Side-chain swaps in a nanobody against a Bacillales post-transcriptional regulator

Our starting design is a nanobody of 119 residues, modelled with its three CDR loops against a largely helical face of a post-transcriptional regulator from Bacillales. Every structure and binding outcome here is a computed prediction, with no experimental measurement behind it.

The target: MSEKELMRCIEDLCNIKAEEFRMYGYENVTGEQIWACVSENYRRGWPRLNRLVNDIMSLKANRFMNWLMLSVYKD

The starting nanobody: EVQLVESGGGVVQPGGSLRLSCAASGSDLFFADTAWYRQAPGKQRELVALIKSSGSTESADSVKGRFTISRVNAKDTVYLQMNSLRPEDTALYYCYMWQLRRLGIVEYWGQGTLVTVSS

A model of the two together, with the target as the first chain:
């Protein structure tokens, strides 16, 4: 899988996850926010593909919302 | 190959407004943190405003309330709306982008667009 194909796949998964959270009533969630949340730990090392997919798809709404609140508070 | 092209600079009177644009080619803003920097003659380059990939923004204290960074991801373009311009805002304004990739952080700089504020 090329890096271009990988990054497109990541974007698609993040947008799907954002839609899942919006369906549960978490308004204004974007795929960009999903990626920002999930990728914080990847600065130390890029994960294998299966871990990357699991990190996005298994992200729980309460963990994401807590991350989002801390990001807004710091700003 | 990623390229950043700035536009919108020019000469304006104090109190005027300009809108700078930074068009990104070869990259998707989905993953990118993007910033505007400026450098006046004889001074160090300084951060003006930043928009993170998440959409959250920060601005330097010297421009808060006057400058607004924004983006339109569908156009791969980042903007700096500059209001209430002052002579001290005269500088070369640069677009700067960075993003996390598999092999690490990659960074890109534009060539700059000149803003001159003079009476």
């Amino acid at each position: 899988m090329s890096e271009k194909e990988l990054m497109r796949c990541i974007e698609d998964l993040c947008n799907i996850k954002a839609e899942e959270f919006r369906m549960y009533g978490y308004e204004n969630v974007t795929g960009e926010q999903i990626w920002a949340c999930v990728s914080e730990n990847y600065r130390r090392g890029w994960p294998r593909l299966n871990r990357l997919v699991n990190d996005i798809m298994s992200l729980k709404a309460n963990r994401f919302m807590n991350w989002l609140m801390l990001s807004v508070y710091k700003d | 190959e990623v390229q950043l092209v700035e536009s919108g600079g020019g000469v304006v009177q104090p109190g005027g407004s300009l809108r700078l644009s930074c068009a990104a080619s070869g990259s998707d803003l989905f993953f990118a943190d993007t910033a505007w920097y400026r450098q006046a003659p004889g001074k160090q380059r300084e951060l003006v405003a930043l928009i993170k990939s998440s959409g959250s923004t920060e601005s330097a204290d010297s421009v808060k309330g006057r400058f607004t960074i924004s983006r339109v991801n569908a156009k791969d373009t980042v903007y700096l709306q500059m209001n209430s311009l002052r002579p001290e805002d005269t500088a070369l304004y640069y677009c700067y982008m960075w993003q996390l990739r598999r092999l690490g952080i990659v960074e890109y700089w534009g060539q700059g667009t000149l803003v001159t504020v003079s009476s």

Numbering runs straight along each chain, without an antibody scheme. In CDR1, F30 rests against target E11, C14, G31, E32 and W35, and F31 against target M7, I10, E11 and W35, while D28 sits near the like-charged target E11. CDR2 meets target Q33 through S54, and framework N73 hydrogen-bonds to target E32. From CDR3, L100, R101 and R102 cover target Y42, W46, E3 and M7. Each trial alters the nanobody and is compared with the best design so far, the incumbent.

We begin in CDR2 with K52N, and predicted binding deteriorates sharply. K52 only grazes target D75, yet with asparagine the complex has no reliable placement. The lysine may offer a useful charge or support its loop, but so faint a contact does not explain the loss.

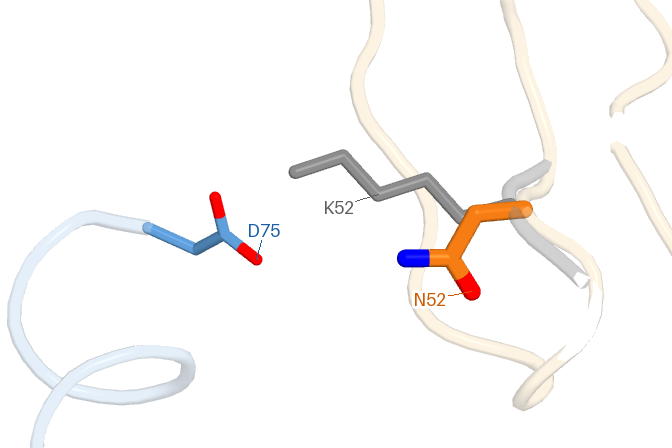
K52N near target D75, laid onto the earlier pose, with the old side chain gray, the new one orange and target residues blue. Dashes in these pictures mark polar contacts in a single prediction; the discussion ignores those that don't recur across predictions.

Trial two is F30R+R102W, whose affinity is estimated to be far below the incumbent's. An aromatic ring beside target W35 becomes a charged chain, and the arginine against target W46 becomes a bulky ring. No trustworthy arrangement emerges, and we cannot divide the blame between the swaps.

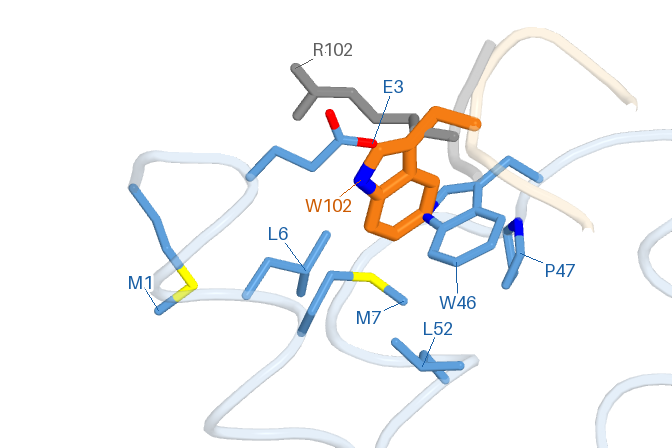
R102W laid onto the earlier pose, near target E3, L6, M7 and W46.

In the presence of R102P, modelled binding appears enhanced. The arginine makes a backbone hydrogen bond to target E3 and leans on target W46. Proline gives up that bond but fits against both residues. Its ring restricts the backbone, so it may hold CDR3 in a suitable shape. R102P joins the incumbent.

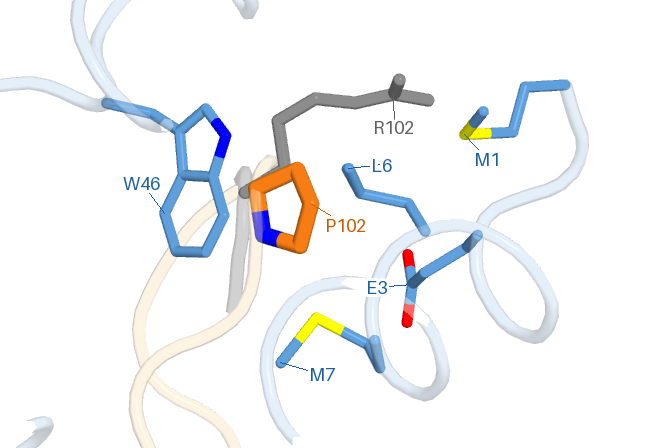
R102P with target E3, L6, M7 and W46.

After F30L, predicted affinity is much lower. The phenylalanine spans a patch from target E11 and C14 across to W35, and with leucine the nanobody has no dependable pose. Leucine is hydrophobic too, so the patch probably needs the breadth of a flat ring.

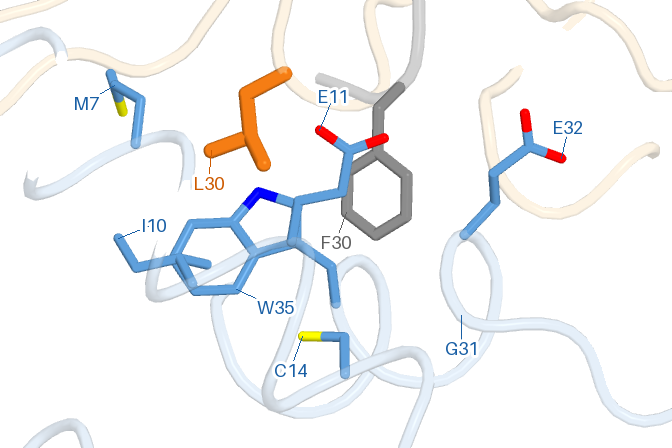
F30L with target E11, C14, G31, E32 and W35.

Back in CDR2, the S53F variant's computed affinity decreases steeply. Serine just brushes target E32 and A36, whereas phenylalanine presses against both and against target W35. Nanobody D28 even trades its awkward neighbour, target E11, for a salt bridge with target K4. But nanobody F30 leaves target C14 and G31 and picks up K4 and M7. The new ring seems to push CDR1 out of its seat, at a cost the added contacts do not repay.

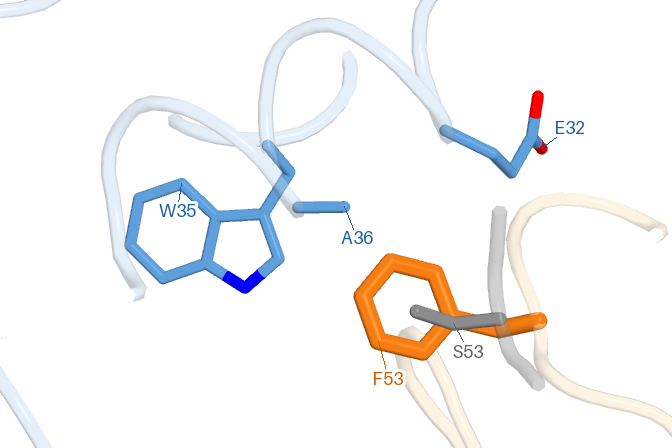
S53F with target E32, W35 and A36.

Next, F31H on the binder: predicted binding is far down. F31 lies on the mostly nonpolar surface of target M7, I10 and W35, alongside E11. Histidine keeps a ring, but a smaller, more polar one that probably suits this surface poorly, and the pose becomes uncertain.

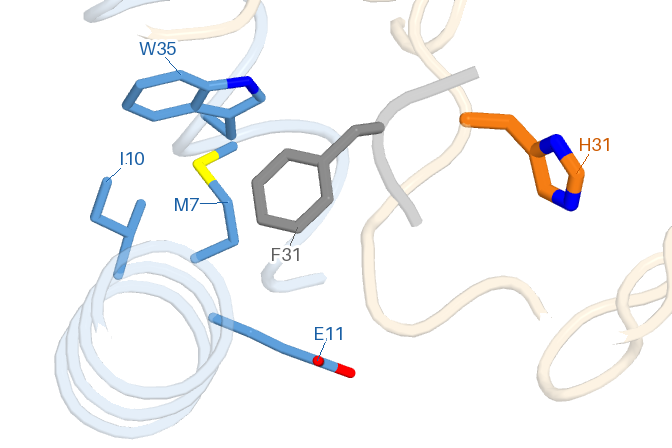
F31H with target M7, I10, E11 and W35.

With P102A, modelled binding deteriorates greatly. Where proline nestles against target E3 and W46, alanine keeps the W46 contact and restores the backbone hydrogen bond to E3. These are the contacts arginine had, and both residues trail proline. That suggests the ring's shape or rigidity is worth more than the bond.

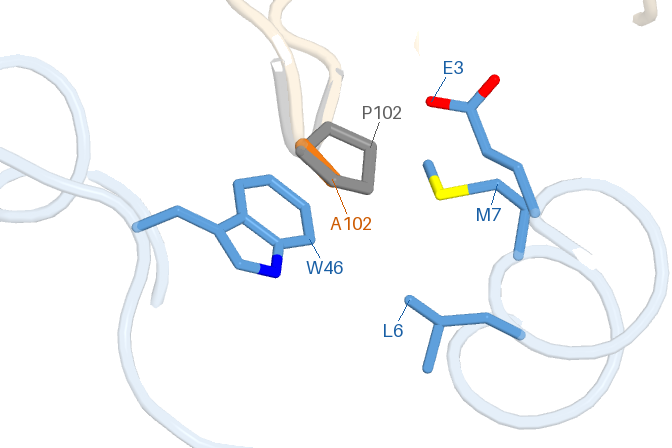
P102A with target E3, L6, M7 and W46.

The S53T variant's affinity is estimated to be close to the incumbent's. Threonine's extra methyl firms up the touch on target E32 and A36, while nanobody S54 loses contact with target Q33. The small gain and loss may cancel, and serine stays.

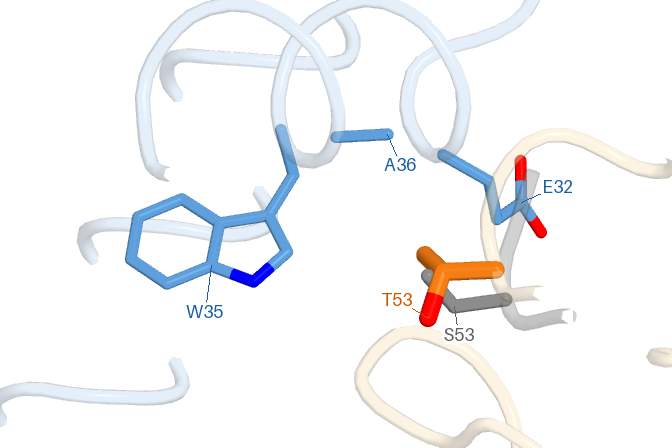
S53T with target E32, W35 and A36.

In the presence of S53Y+R101L, predicted binding appears diminished. Tyrosine lies against target E32, W35 and A36 and hydrogen-bonds to the A36 backbone. Leucine keeps contact with target M7 and E3 but forfeits the salt bridge that R101 makes to E3 in the incumbent. Nanobody F30 again slides off target C14 and G31, this time toward K4, M7 and R8. Either the shift or the lost bridge could be responsible.

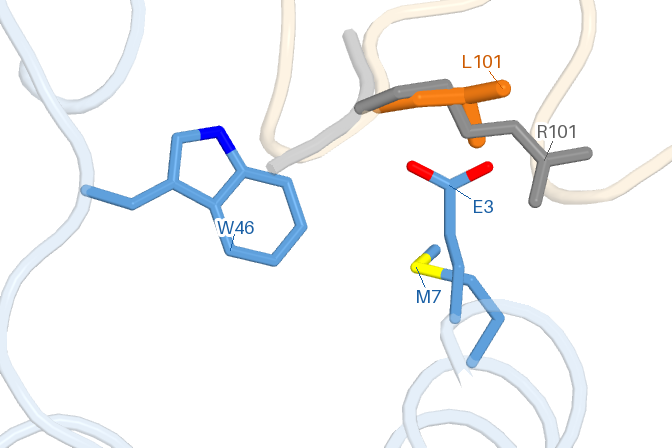
R101L with target E3, M7 and W46.

After S53K, computed affinity is higher. Lysine reaches beyond serine's light touch to lie along target W35 and A36, and nanobody S54 exchanges its packing against target Q33 for a backbone hydrogen bond. F30 keeps its contacts. A slender, flexible chain can apparently reach W35 without the disturbance seen with aromatic rings. Its charge may suit nearby target E32, although no salt bridge appears. We carry S53K forward.

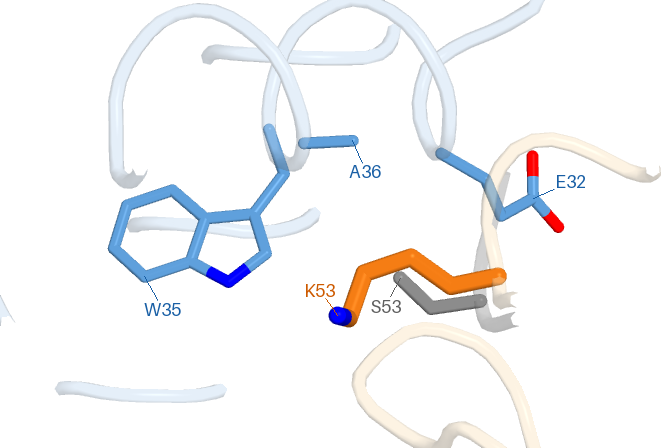
S53K with target E32, W35 and A36.

The I105T variant's predicted affinity is maintained. Neither side chain at this CDR3 position keeps steady contact with the target. Elsewhere, nanobody F31 trades target I10 for W46, and nanobody L100 gains a contact with target G45 and a backbone hydrogen bond to W46. The rearrangement brings no clear benefit, so isoleucine remains.

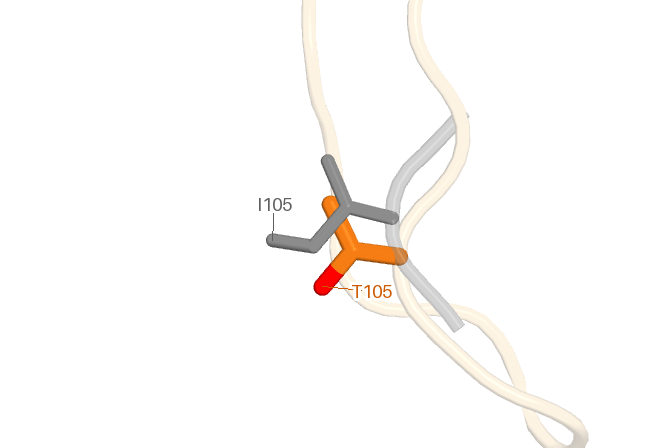
I105T, with no target residue close enough to be drawn.

Now E58N+L100K on the binder: modelled binding is down. In CDR2, position 58 loses its faint contact with target D75. Lysine at 100 stays against target Y42 and hydrogen-bonds to the backbone of target S39, E40 and Y42, but exchanges leucine's packing on target W46 for a backbone bond. Nanobody F31 moves from target I10 to W46, P102 gains target L6 and M7, and S54 loses its bond to target Q33. The new polar bonds may not repay the cost of stripping water from a lysine, though E58N could also contribute.

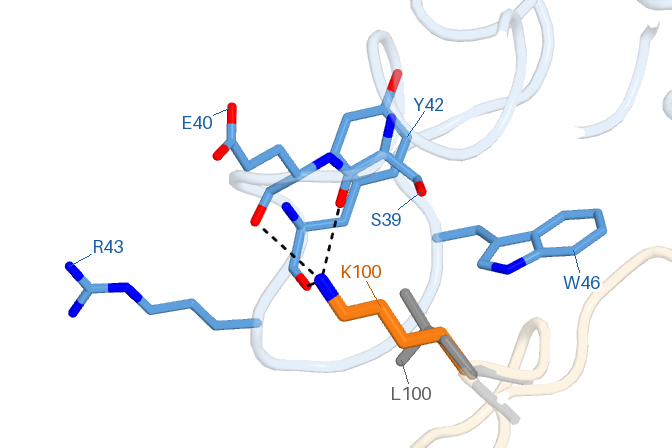
L100K with target S39, E40, Y42, R43 and W46.

F30L returns, now alongside K53, and predicted binding deteriorates severely. The ring's contacts with target C14, W35 and their neighbours again give way to an unresolved pose. The extra grip from CDR2 does not appear to compensate.

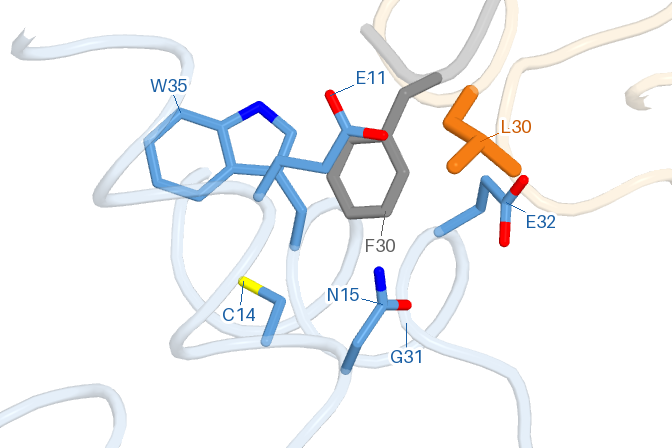
F30L laid onto the earlier pose, near target E11, C14, G31, E32 and W35.

The F31L variant's affinity is estimated to be far lower than the incumbent's. Without the ring on target M7, I10, E11 and W35, no convincing placement is found. Histidine keeps a ring and leucine keeps hydrophobicity, so this site seems to want both together.

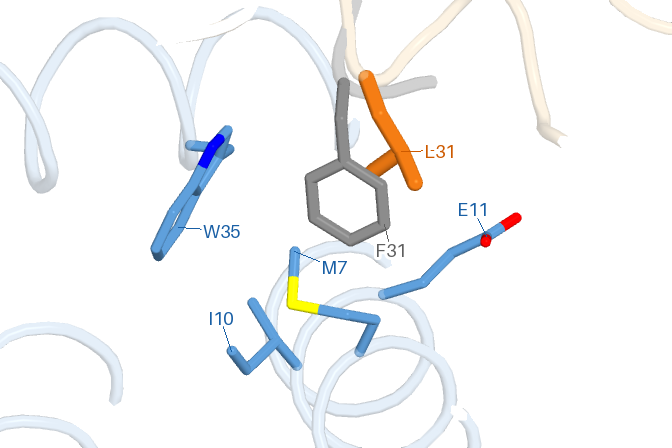
F31L laid onto the earlier pose, near target M7, I10, E11 and W35.

In the presence of D28S+A32M, both in CDR1, computed binding appears greatly enhanced. Serine only skims target E11, removing the clash of negative charges there. Nanobody position 32 has no steady target contact as alanine or methionine, so any effect is probably indirect. Nanobody K53 now also lies against target E32, and L100 against target R43. Relief of repulsion is a plausible reason, but neither swap is tested alone. Both enter the incumbent.

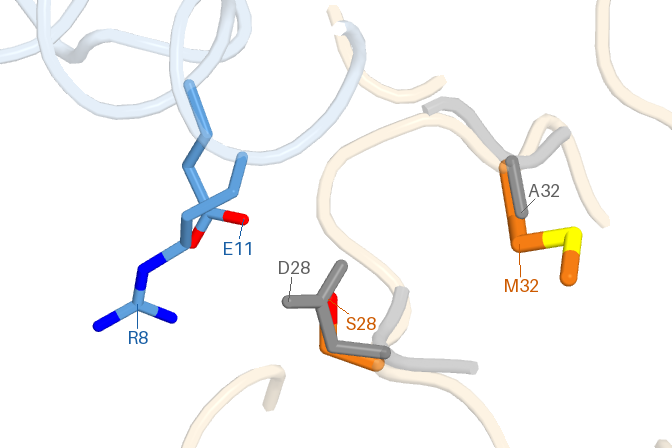
D28S+A32M with target R8 and E11.

After G55P+S56D in CDR2, predicted affinity is lower. Position 55 shifts its light touch from target V72 to Q33, and position 56 loses target V72 while still grazing S71. Proline may strain a turn that glycine accommodates, or aspartate may sit badly near target D75. These slight contacts do not settle it, and both swaps are dropped.

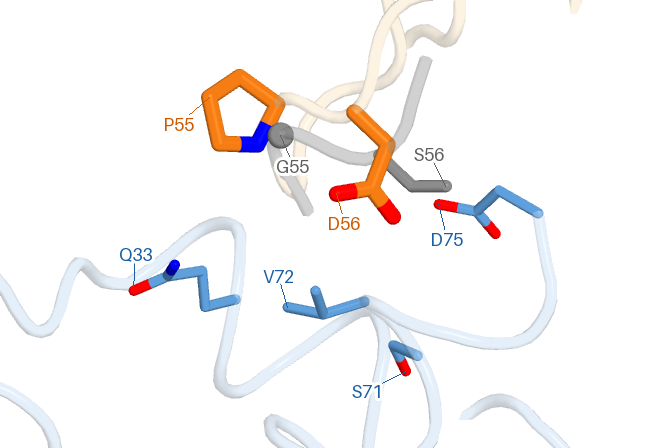
G55P+S56D with target Q33, S71, V72 and D75.

The best design overall is therefore D28S+A32M+S53K+R102P. It has a confidently modelled interface and is predicted to bind far better than the start.

Its sequence: EVQLVESGGGVVQPGGSLRLSCAASGSSLFFMDTAWYRQAPGKQRELVALIKKSGSTESADSVKGRFTISRVNAKDTVYLQMNSLRPEDTALYYCYMWQLRPLGIVEYWGQGTLVTVSS

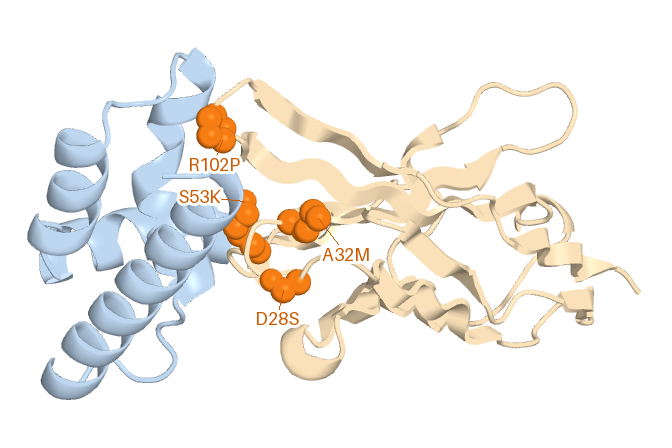
The final complex, with the target pale blue, the nanobody pale orange and side chains that differ from the start as orange spheres.

So what does this target want from a binder? The predictions favor phenylalanines at nanobody positions 30 and 31, covering the surface around target M7, I10, C14 and W35. They favor a long, flexible lysine at 53 along target E32, W35 and A36, and a proline at 102 against target E3 and W46. Neutral serine at 28, beside target E11, is favored together with methionine at 32, and K52 is worth keeping. The preferred design also retains leucine at 100 on target Y42, R43 and W46, arginine at 101 paired with target E3, and hydrogen bonds from S54 and N73 to target Q33 and E32, though none of these is tested alone.

The predictions argue against smaller or more polar replacements for either phenylalanine, aromatic bulk at 53, giving up the proline at 102 and, more tentatively, an acid beside target E11. Extra contacts help in these models only when F30 and F31 keep their places.